Refining a minibinder against an Enterobacter HNH protein

The target is an HNH endonuclease signature motif containing protein from Enterobacter.

Target sequence: MEYFKQTQYENYEVSNYGTVRNTKNGKVLEGGISKSSGYRKVSLSVGNKGSKKTVTHEVHRLVAETFLGQHKGLVVDHIDDNPLNNEVSNLRWITQSENILKAKRK

Starting binder sequence: QSEEERDRELVEREPPGPLPESLPAAERLRRNEAIHEELLGAARRLARRGERDTELYHRAITLVILRQDAIDAQ

A model of the two together, with the target as the first chain:
């Protein structure tokens, strides 16, 4: 079962599977994949009419921030090392030290 | 008692309601964090076992969300 939760961005929800949707029109955002990082990202329209701007956000971070809380100074890790598997059960907040150690073990 | 049995028991028995207000705030936070970690671990194990489409998994995710909301409210 897919469960959507309000993000920090007005008019955008994200699901526990990493689906981002616009709540005003119900449209799902597919976004794109960063060539340099391999992460899925979405472009969000933020702000009031006449003052809208585009904010790019990595989907895995959006999922973790929405479902697992904000953790300043930490990074979001894909437990299975698949950067496109953005379900919440595959994500964890880790320290930069732990992230570096994980990269060395690969 | 197997890890699957412990996960089921935890997820099935965990109440969705808040911890008692009679607890000191620091203790409520520590307990909410501990419960959140256990539930998230159970959800991760369920997902790894291919049980993402089960009521147990969805209850686990719902409980994780509720515990995160309680943590954020503090």
């Amino acid at each position: 079962m897919e469960y959507f939760k309000q993000t920090q961005y007005e008019n955008y929800e994200v699901s526990n599977y990493g689906t981002v949707r616009n709540t005003k029109n119900g449209k799902v955002l597919e976004g794109g994949i960063s060539k340099s990082s391999g992460y899925r990202k979405v472009s969000l329209s933020v702000g009031n009419k006449g003052s809208k701007k585009t904010v790019t956000h990595e989907v895995h971070r959006l999922v973790a921030e929405t479902f697992l809380g904000q953790h300043k100074g930490l990074v979001v890790d894909h437990i299975d090392d698949n950067p496109l598997n953005n379900e919440v059960s595959n994500l964890r907040w880790i320290t930069q030290s732990e992230n570096i150690l994980k990269a060395k073990r690969k | 008692q197997s890890e699957e049995e412990r996960d089921r028991e935890l997820v099935e028995r965990e109440p969705p309601g808040p911890l008692p207000e009679s607890l000191p705030a620091a203790e409520r936070l520590r307990r909410n964090e501990a419960i959140h970690e256990e539930l998230l671990g159970a959800a991760r194990r369920l997902a790894r076992r291919g049980e993402r489409d089960t009521e147990l998994y969805h209850r686990a995710i719902t409980l994780v969300i509720l515990r995160q909301d309680a943590i954020d409210a503090q």

The structures and binding effects described here may be plausible, but all are computed rather than measured.

The first trial changes Asp69 to Ala in the binder's third helix, and with it the binder is predicted to bind less avidly than the starting design. Asp69 forms a salt bridge with the target's Lys5. Alanine has neither the charge nor the reach for this, which probably explains why the variant cannot be placed reliably on the target.

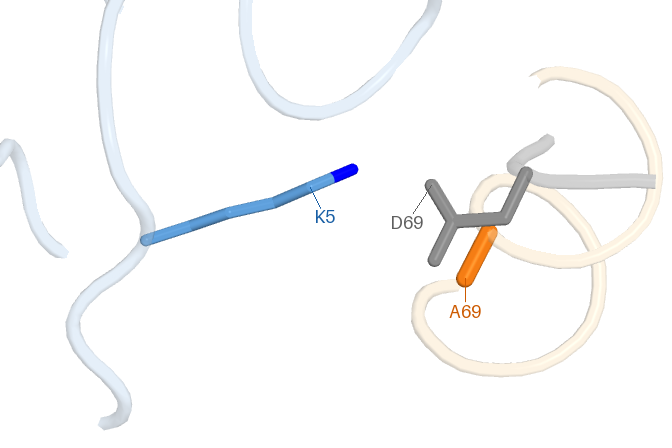
Asp69 to Ala beside target Lys5, with the old side chain gray, the new one orange and the target residue blue. Only one of the repeated predictions is pictured each time, with dashes for its possible hydrogen bonds; some don't hold up in repeat predictions, and the text doesn't count them.

Ile61 to Met, in the same helix, is expected to render the binder less potent at binding. Ile61 rests against the target's Asn16, whereas the methionine variant has no clear binding position. Both side chains are nonpolar, so isoleucine's compact, branched shape may matter here.

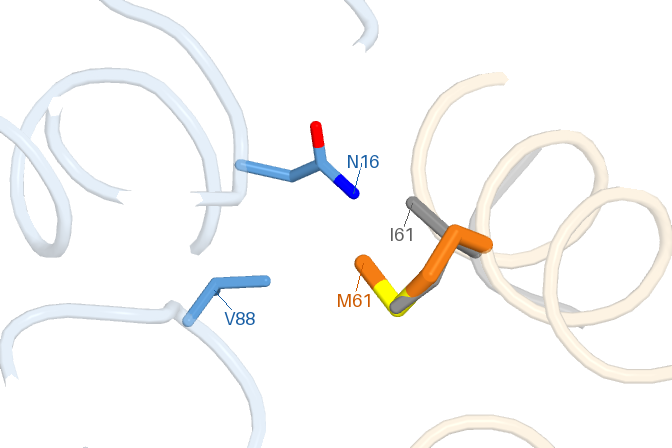
Ile61 to Met, with target Asn16 and Val88.

Introduced into the third helix, Gln68 to Arg is a roughly neutral change for predicted binding. Arginine keeps glutamine's contacts with target Phe67 and Leu68, reaches Gly69 and hydrogen bonds to the Leu68 backbone. The binder's His36 also settles against Leu68. These extra contacts bring no evident gain, so the starting design stays.

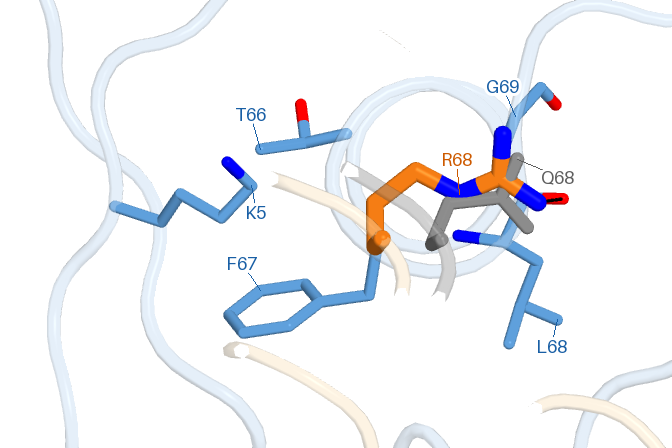
Gln68 to Arg among target Lys5, Thr66, Phe67, Leu68 and Gly69.

Carrying Ile65 to Glu, the binder forms a modelled interaction far weaker than that of the starting design. From the third helix, Ile65 lies against target Tyr3, Lys5 and Phe67. The variant yields no dependable complex, perhaps because burying a charge beside aromatic rings costs more than the nearby lysine can repay.

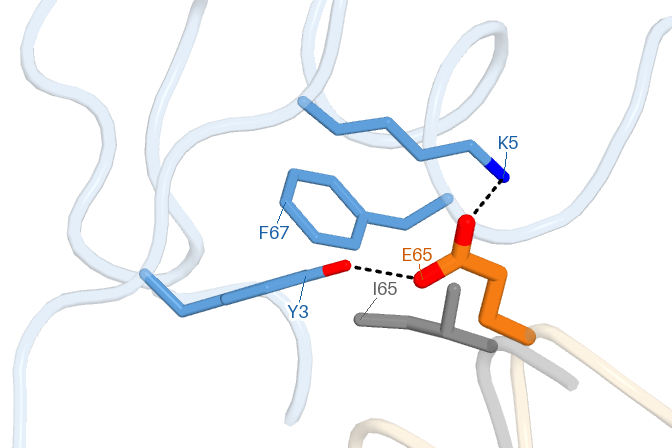
Ile65 to Glu, with target Tyr3, Lys5 and Phe67.

With His58 to Val, early in the third helix, the binder is predicted to bind less avidly. His58 touches the target's Met1 and hydrogen bonds to its backbone. Valine's short, nonpolar side chain cannot make that bond, a possible reason for the loss, although the variant's placement is uncertain.

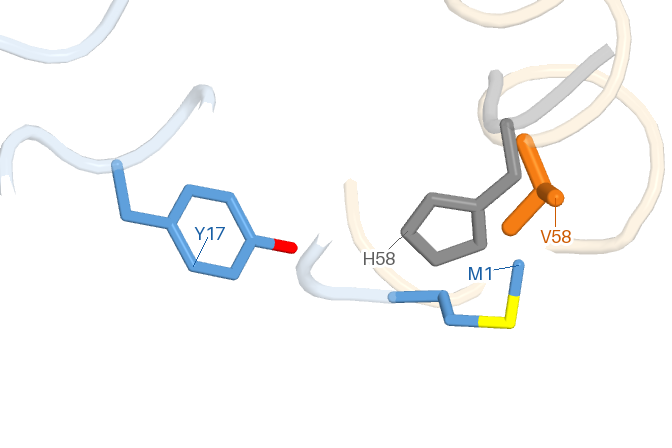
His58 to Val near target Met1 and Tyr17.

Ala43 to Leu, in the second helix, is expected to make the binder more potent at binding. Alanine only grazes the target's Ser89, while leucine sits against it, apparently filling space that a methyl group leaves empty. The substitution is carried forward in the best design so far.

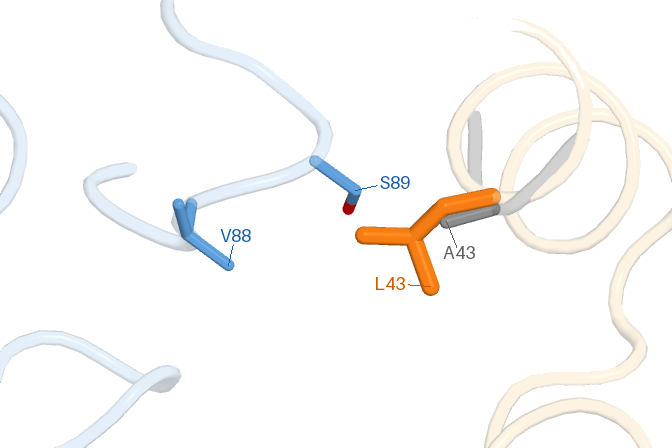
Ala43 to Leu beside target Val88 and Ser89.

Introduced into this Leu43 binder, His58 to Arg is about neutral for computed binding. Histidine here contacts target Met1, and arginine reaches both Met1 and Tyr3. A long polar side chain seems an adequate stand-in where valine is not, but it offers no clear advantage, and His58 stays.

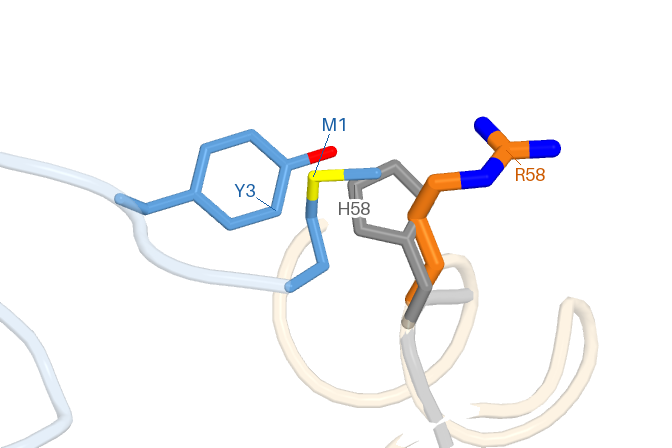
His58 to Arg, with target Met1 and Tyr3.

Carrying His36 to Phe in the second helix, the binder forms a predicted interaction stronger than that of the best design so far. Histidine merely brushes target Phe67 and Leu68, whereas phenylalanine makes close contact with Leu68. A wholly nonpolar ring is likely the better partner for that leucine. Phe36 is kept alongside Leu43.

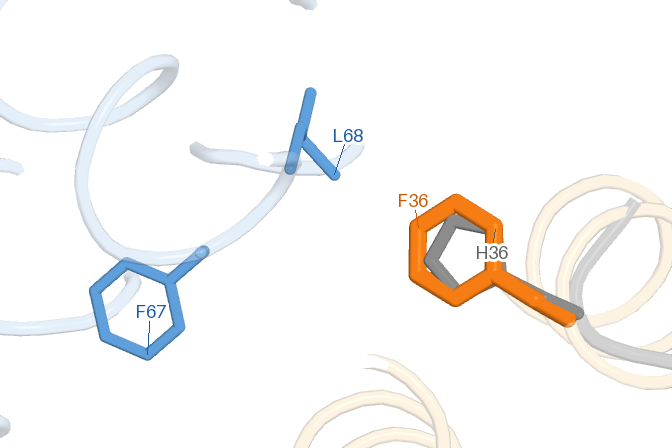
His36 to Phe beside target Phe67 and Leu68.

With Ile65 to Trp, the binder is expected to bind far less avidly. In the best design so far, Ile65 fits against target Lys5 and Phe67, but no convincing arrangement emerges with tryptophan. Taken with the glutamate trial, this suggests a site that needs a nonpolar side chain and has little spare room.

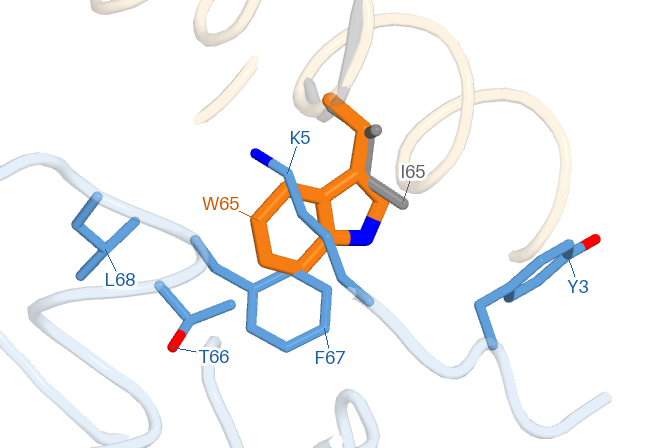
Ile65 to Trp laid onto the earlier design's pose, with target Tyr3, Lys5, Thr66, Phe67 and Leu68.

Tyr57 to Ile, in the third helix, is predicted to render the binder far less potent at binding. Tyr57 hydrogen bonds to target Ser89 in the starting design, but only skims Glu87 and Ser89 in the best design so far. Such light contacts do not explain the large loss, or why the variant finds no settled position.

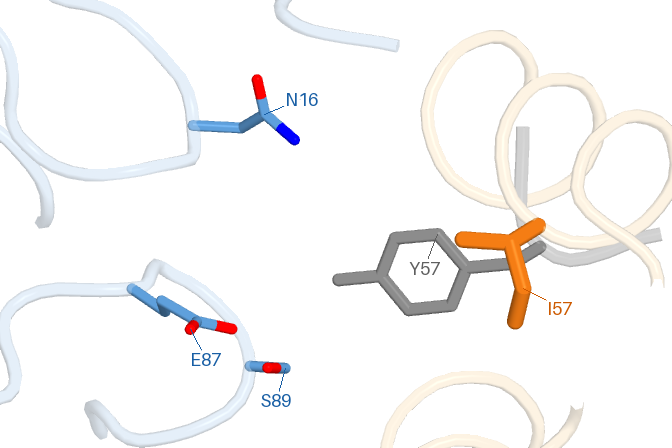
Tyr57 to Ile overlaid on the earlier design's pose, with target Asn16, Glu87 and Ser89.

In the next trial, Phe36 to Tyr is a severe setback for modelled binding. Phe36 leans on the target's Leu68, and adding a single hydroxyl leaves the complex poorly defined. That polar group may be crowded, or shielded from water without a hydrogen bonding partner.

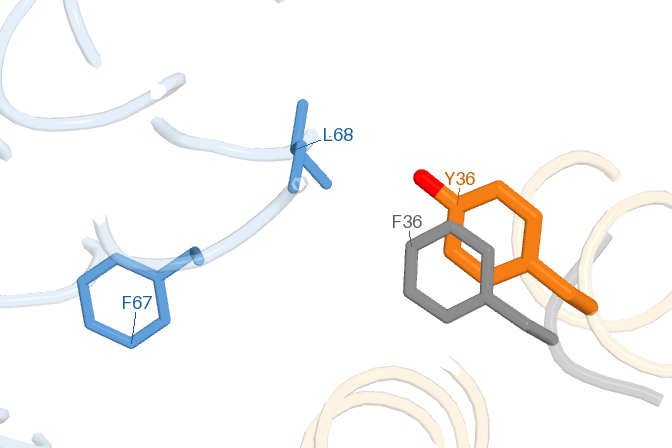
Phe36 to Tyr beside target Phe67 and Leu68.

Carrying Gln68 to Leu, the binder forms a computed interaction far weaker than that of the best design so far. Glutamine lies along target Leu68 and Gly69, where a helix gives way to a loop. The leucine variant cannot be positioned with any certainty, hinting that this spot prefers a slender side chain with a polar tip.

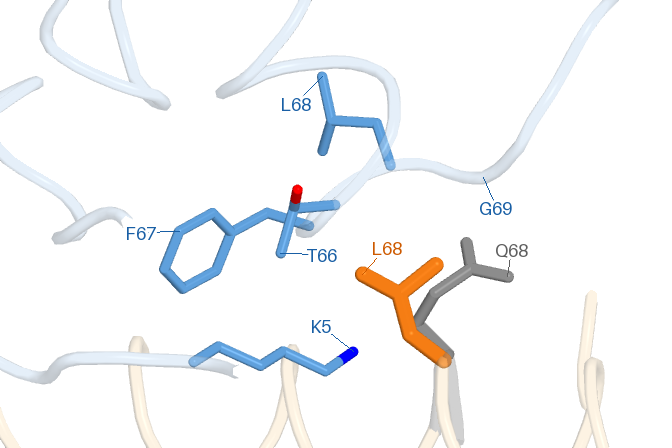
Gln68 to Leu laid onto the earlier design's pose, with target Lys5, Thr66, Phe67, Leu68 and Gly69.

With Leu43 to Lys, the binder is predicted to bind far less avidly. Leucine supplies the contact with target Ser89, and lysine gives no trustworthy structure to compare. Although serine is polar, the earlier gain seems to come from a snug nonpolar fit that a flexible, charged side chain does not reproduce.

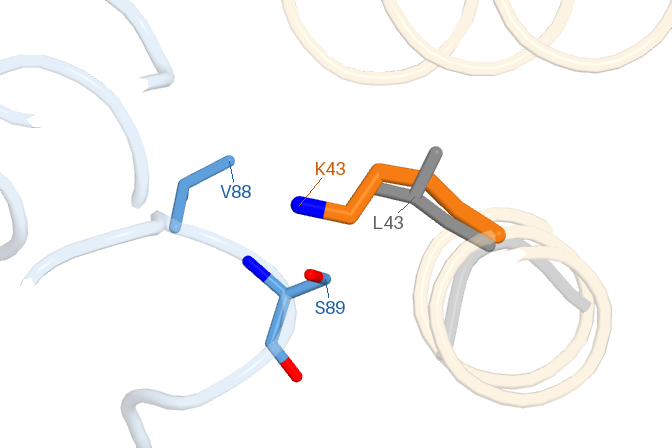
Leu43 to Lys overlaid on the earlier design's pose, with target Val88 and Ser89.

His58 to Ile is expected to leave the binder far less potent at binding. Histidine here touches target Met1 and Tyr3 and hydrogen bonds to the Met1 backbone. The variant's binding mode is unresolved, but isoleucine, like valine, branches near the backbone and has no polar group, and either feature could be responsible.

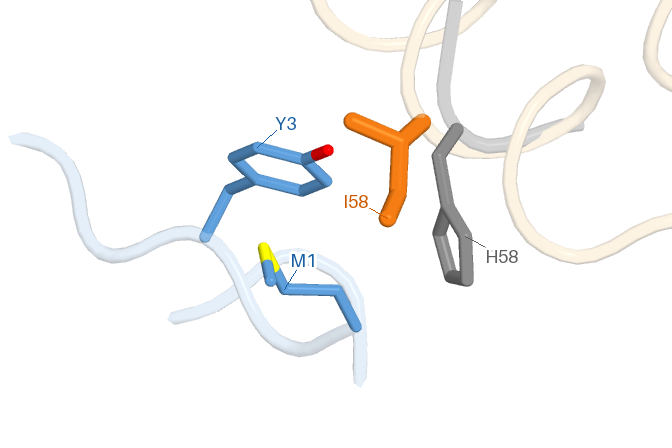
His58 to Ile laid onto the earlier design's pose, with target Met1 and Tyr3.

Introduced again, now alongside Phe36 and Leu43, Gln68 to Arg is an improvement for predicted binding. Glutamine contacts target Leu68 and Gly69, while arginine adds Phe67 and a hydrogen bond to the Leu68 backbone. Carbonyls at the end of a helix often welcome such a donor. The same substitution is neutral in the starting design, so context appears to matter, possibly through Phe36, which meets the same target leucine, though no trial isolates that link. Arg68 is carried forward.

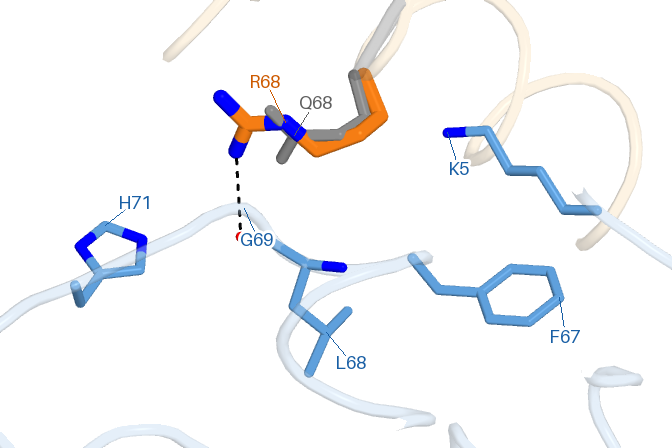
Gln68 to Arg among target Lys5, Phe67, Leu68, Gly69 and His71.

Carrying Arg68 to Tyr, the binder forms a modelled interaction far weaker than that of the best design so far. Tyrosine still covers target Phe67, Leu68 and Gly69, and the binder's Thr62 gains a hydrogen bond to target Tyr3, but the bond to the Leu68 backbone disappears. Covering this surface seems insufficient without a flexible side chain to position the polar group.

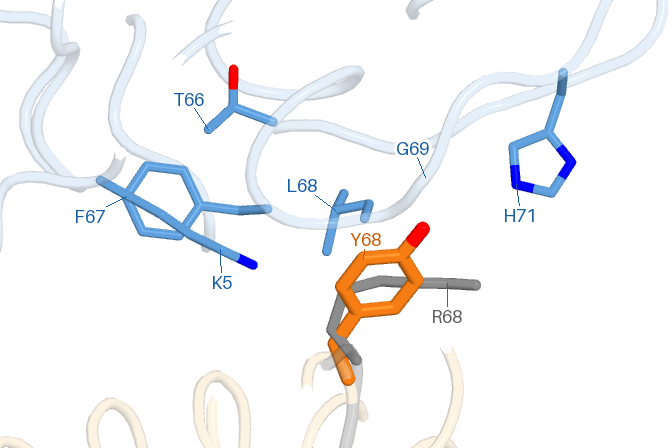
Arg68 to Tyr among target Lys5, Thr66, Phe67, Leu68, Gly69 and His71.

With His58 to Ile, this time in the Arg68 design, the binder is again predicted to bind far less avidly. Histidine now hydrogen bonds to target Tyr3 while touching both it and Met1, and the variant has no credible placement. The gain at position 68 apparently cannot make up for losing this histidine.

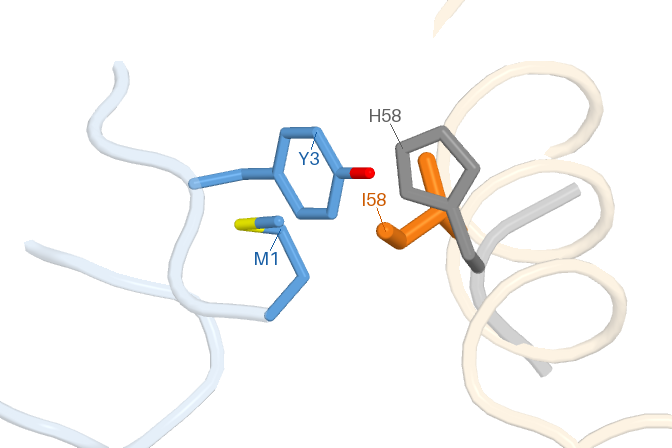
His58 to Ile overlaid on the earlier design's pose, with target Met1 and Tyr3.

The best design overall combines His36 to Phe, Ala43 to Leu and Gln68 to Arg. Its interface is modelled with confidence, and it is predicted to bind far better than the starting design.

Final binder sequence: QSEEERDRELVEREPPGPLPESLPAAERLRRNEAIFEELLGALRRLARRGERDTELYHRAITLVILRRDAIDAQ

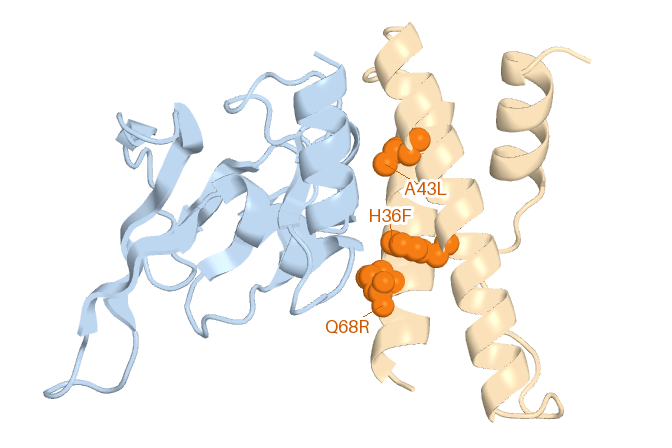
The whole final complex, with the target pale blue, the binder pale orange and the side chains that differ from the start as orange spheres.

On the binder's second helix, the predictions favor nonpolar side chains: Phe36 and Leu40 against target Leu68, and Leu43 against target Ser89. Nearby, binder Arg44 contacts target Ile79 and Ser89 and hydrogen bonds to the Leu91 backbone, while Arg52, in a binder loop, forms a salt bridge with target Glu87. No trial tests Leu40, Arg44 or Arg52.

On the third helix, they favor isoleucines at 61 and 65 against the target's Tyr3, Asn16 and Phe67, flanked by polar partners: Tyr57 for target Ser89, histidine or arginine at 58 for target Met1 and Tyr3, Arg68 for the target's Leu68 backbone, and Asp69 for target Lys5. They disfavor a hydroxyl on the ring at binder position 36, lysine at 43, isoleucine at 57, valine or isoleucine at 58, methionine at 61, negative charge or great bulk at 65, leucine or tyrosine at 68, and loss of the acid at 69.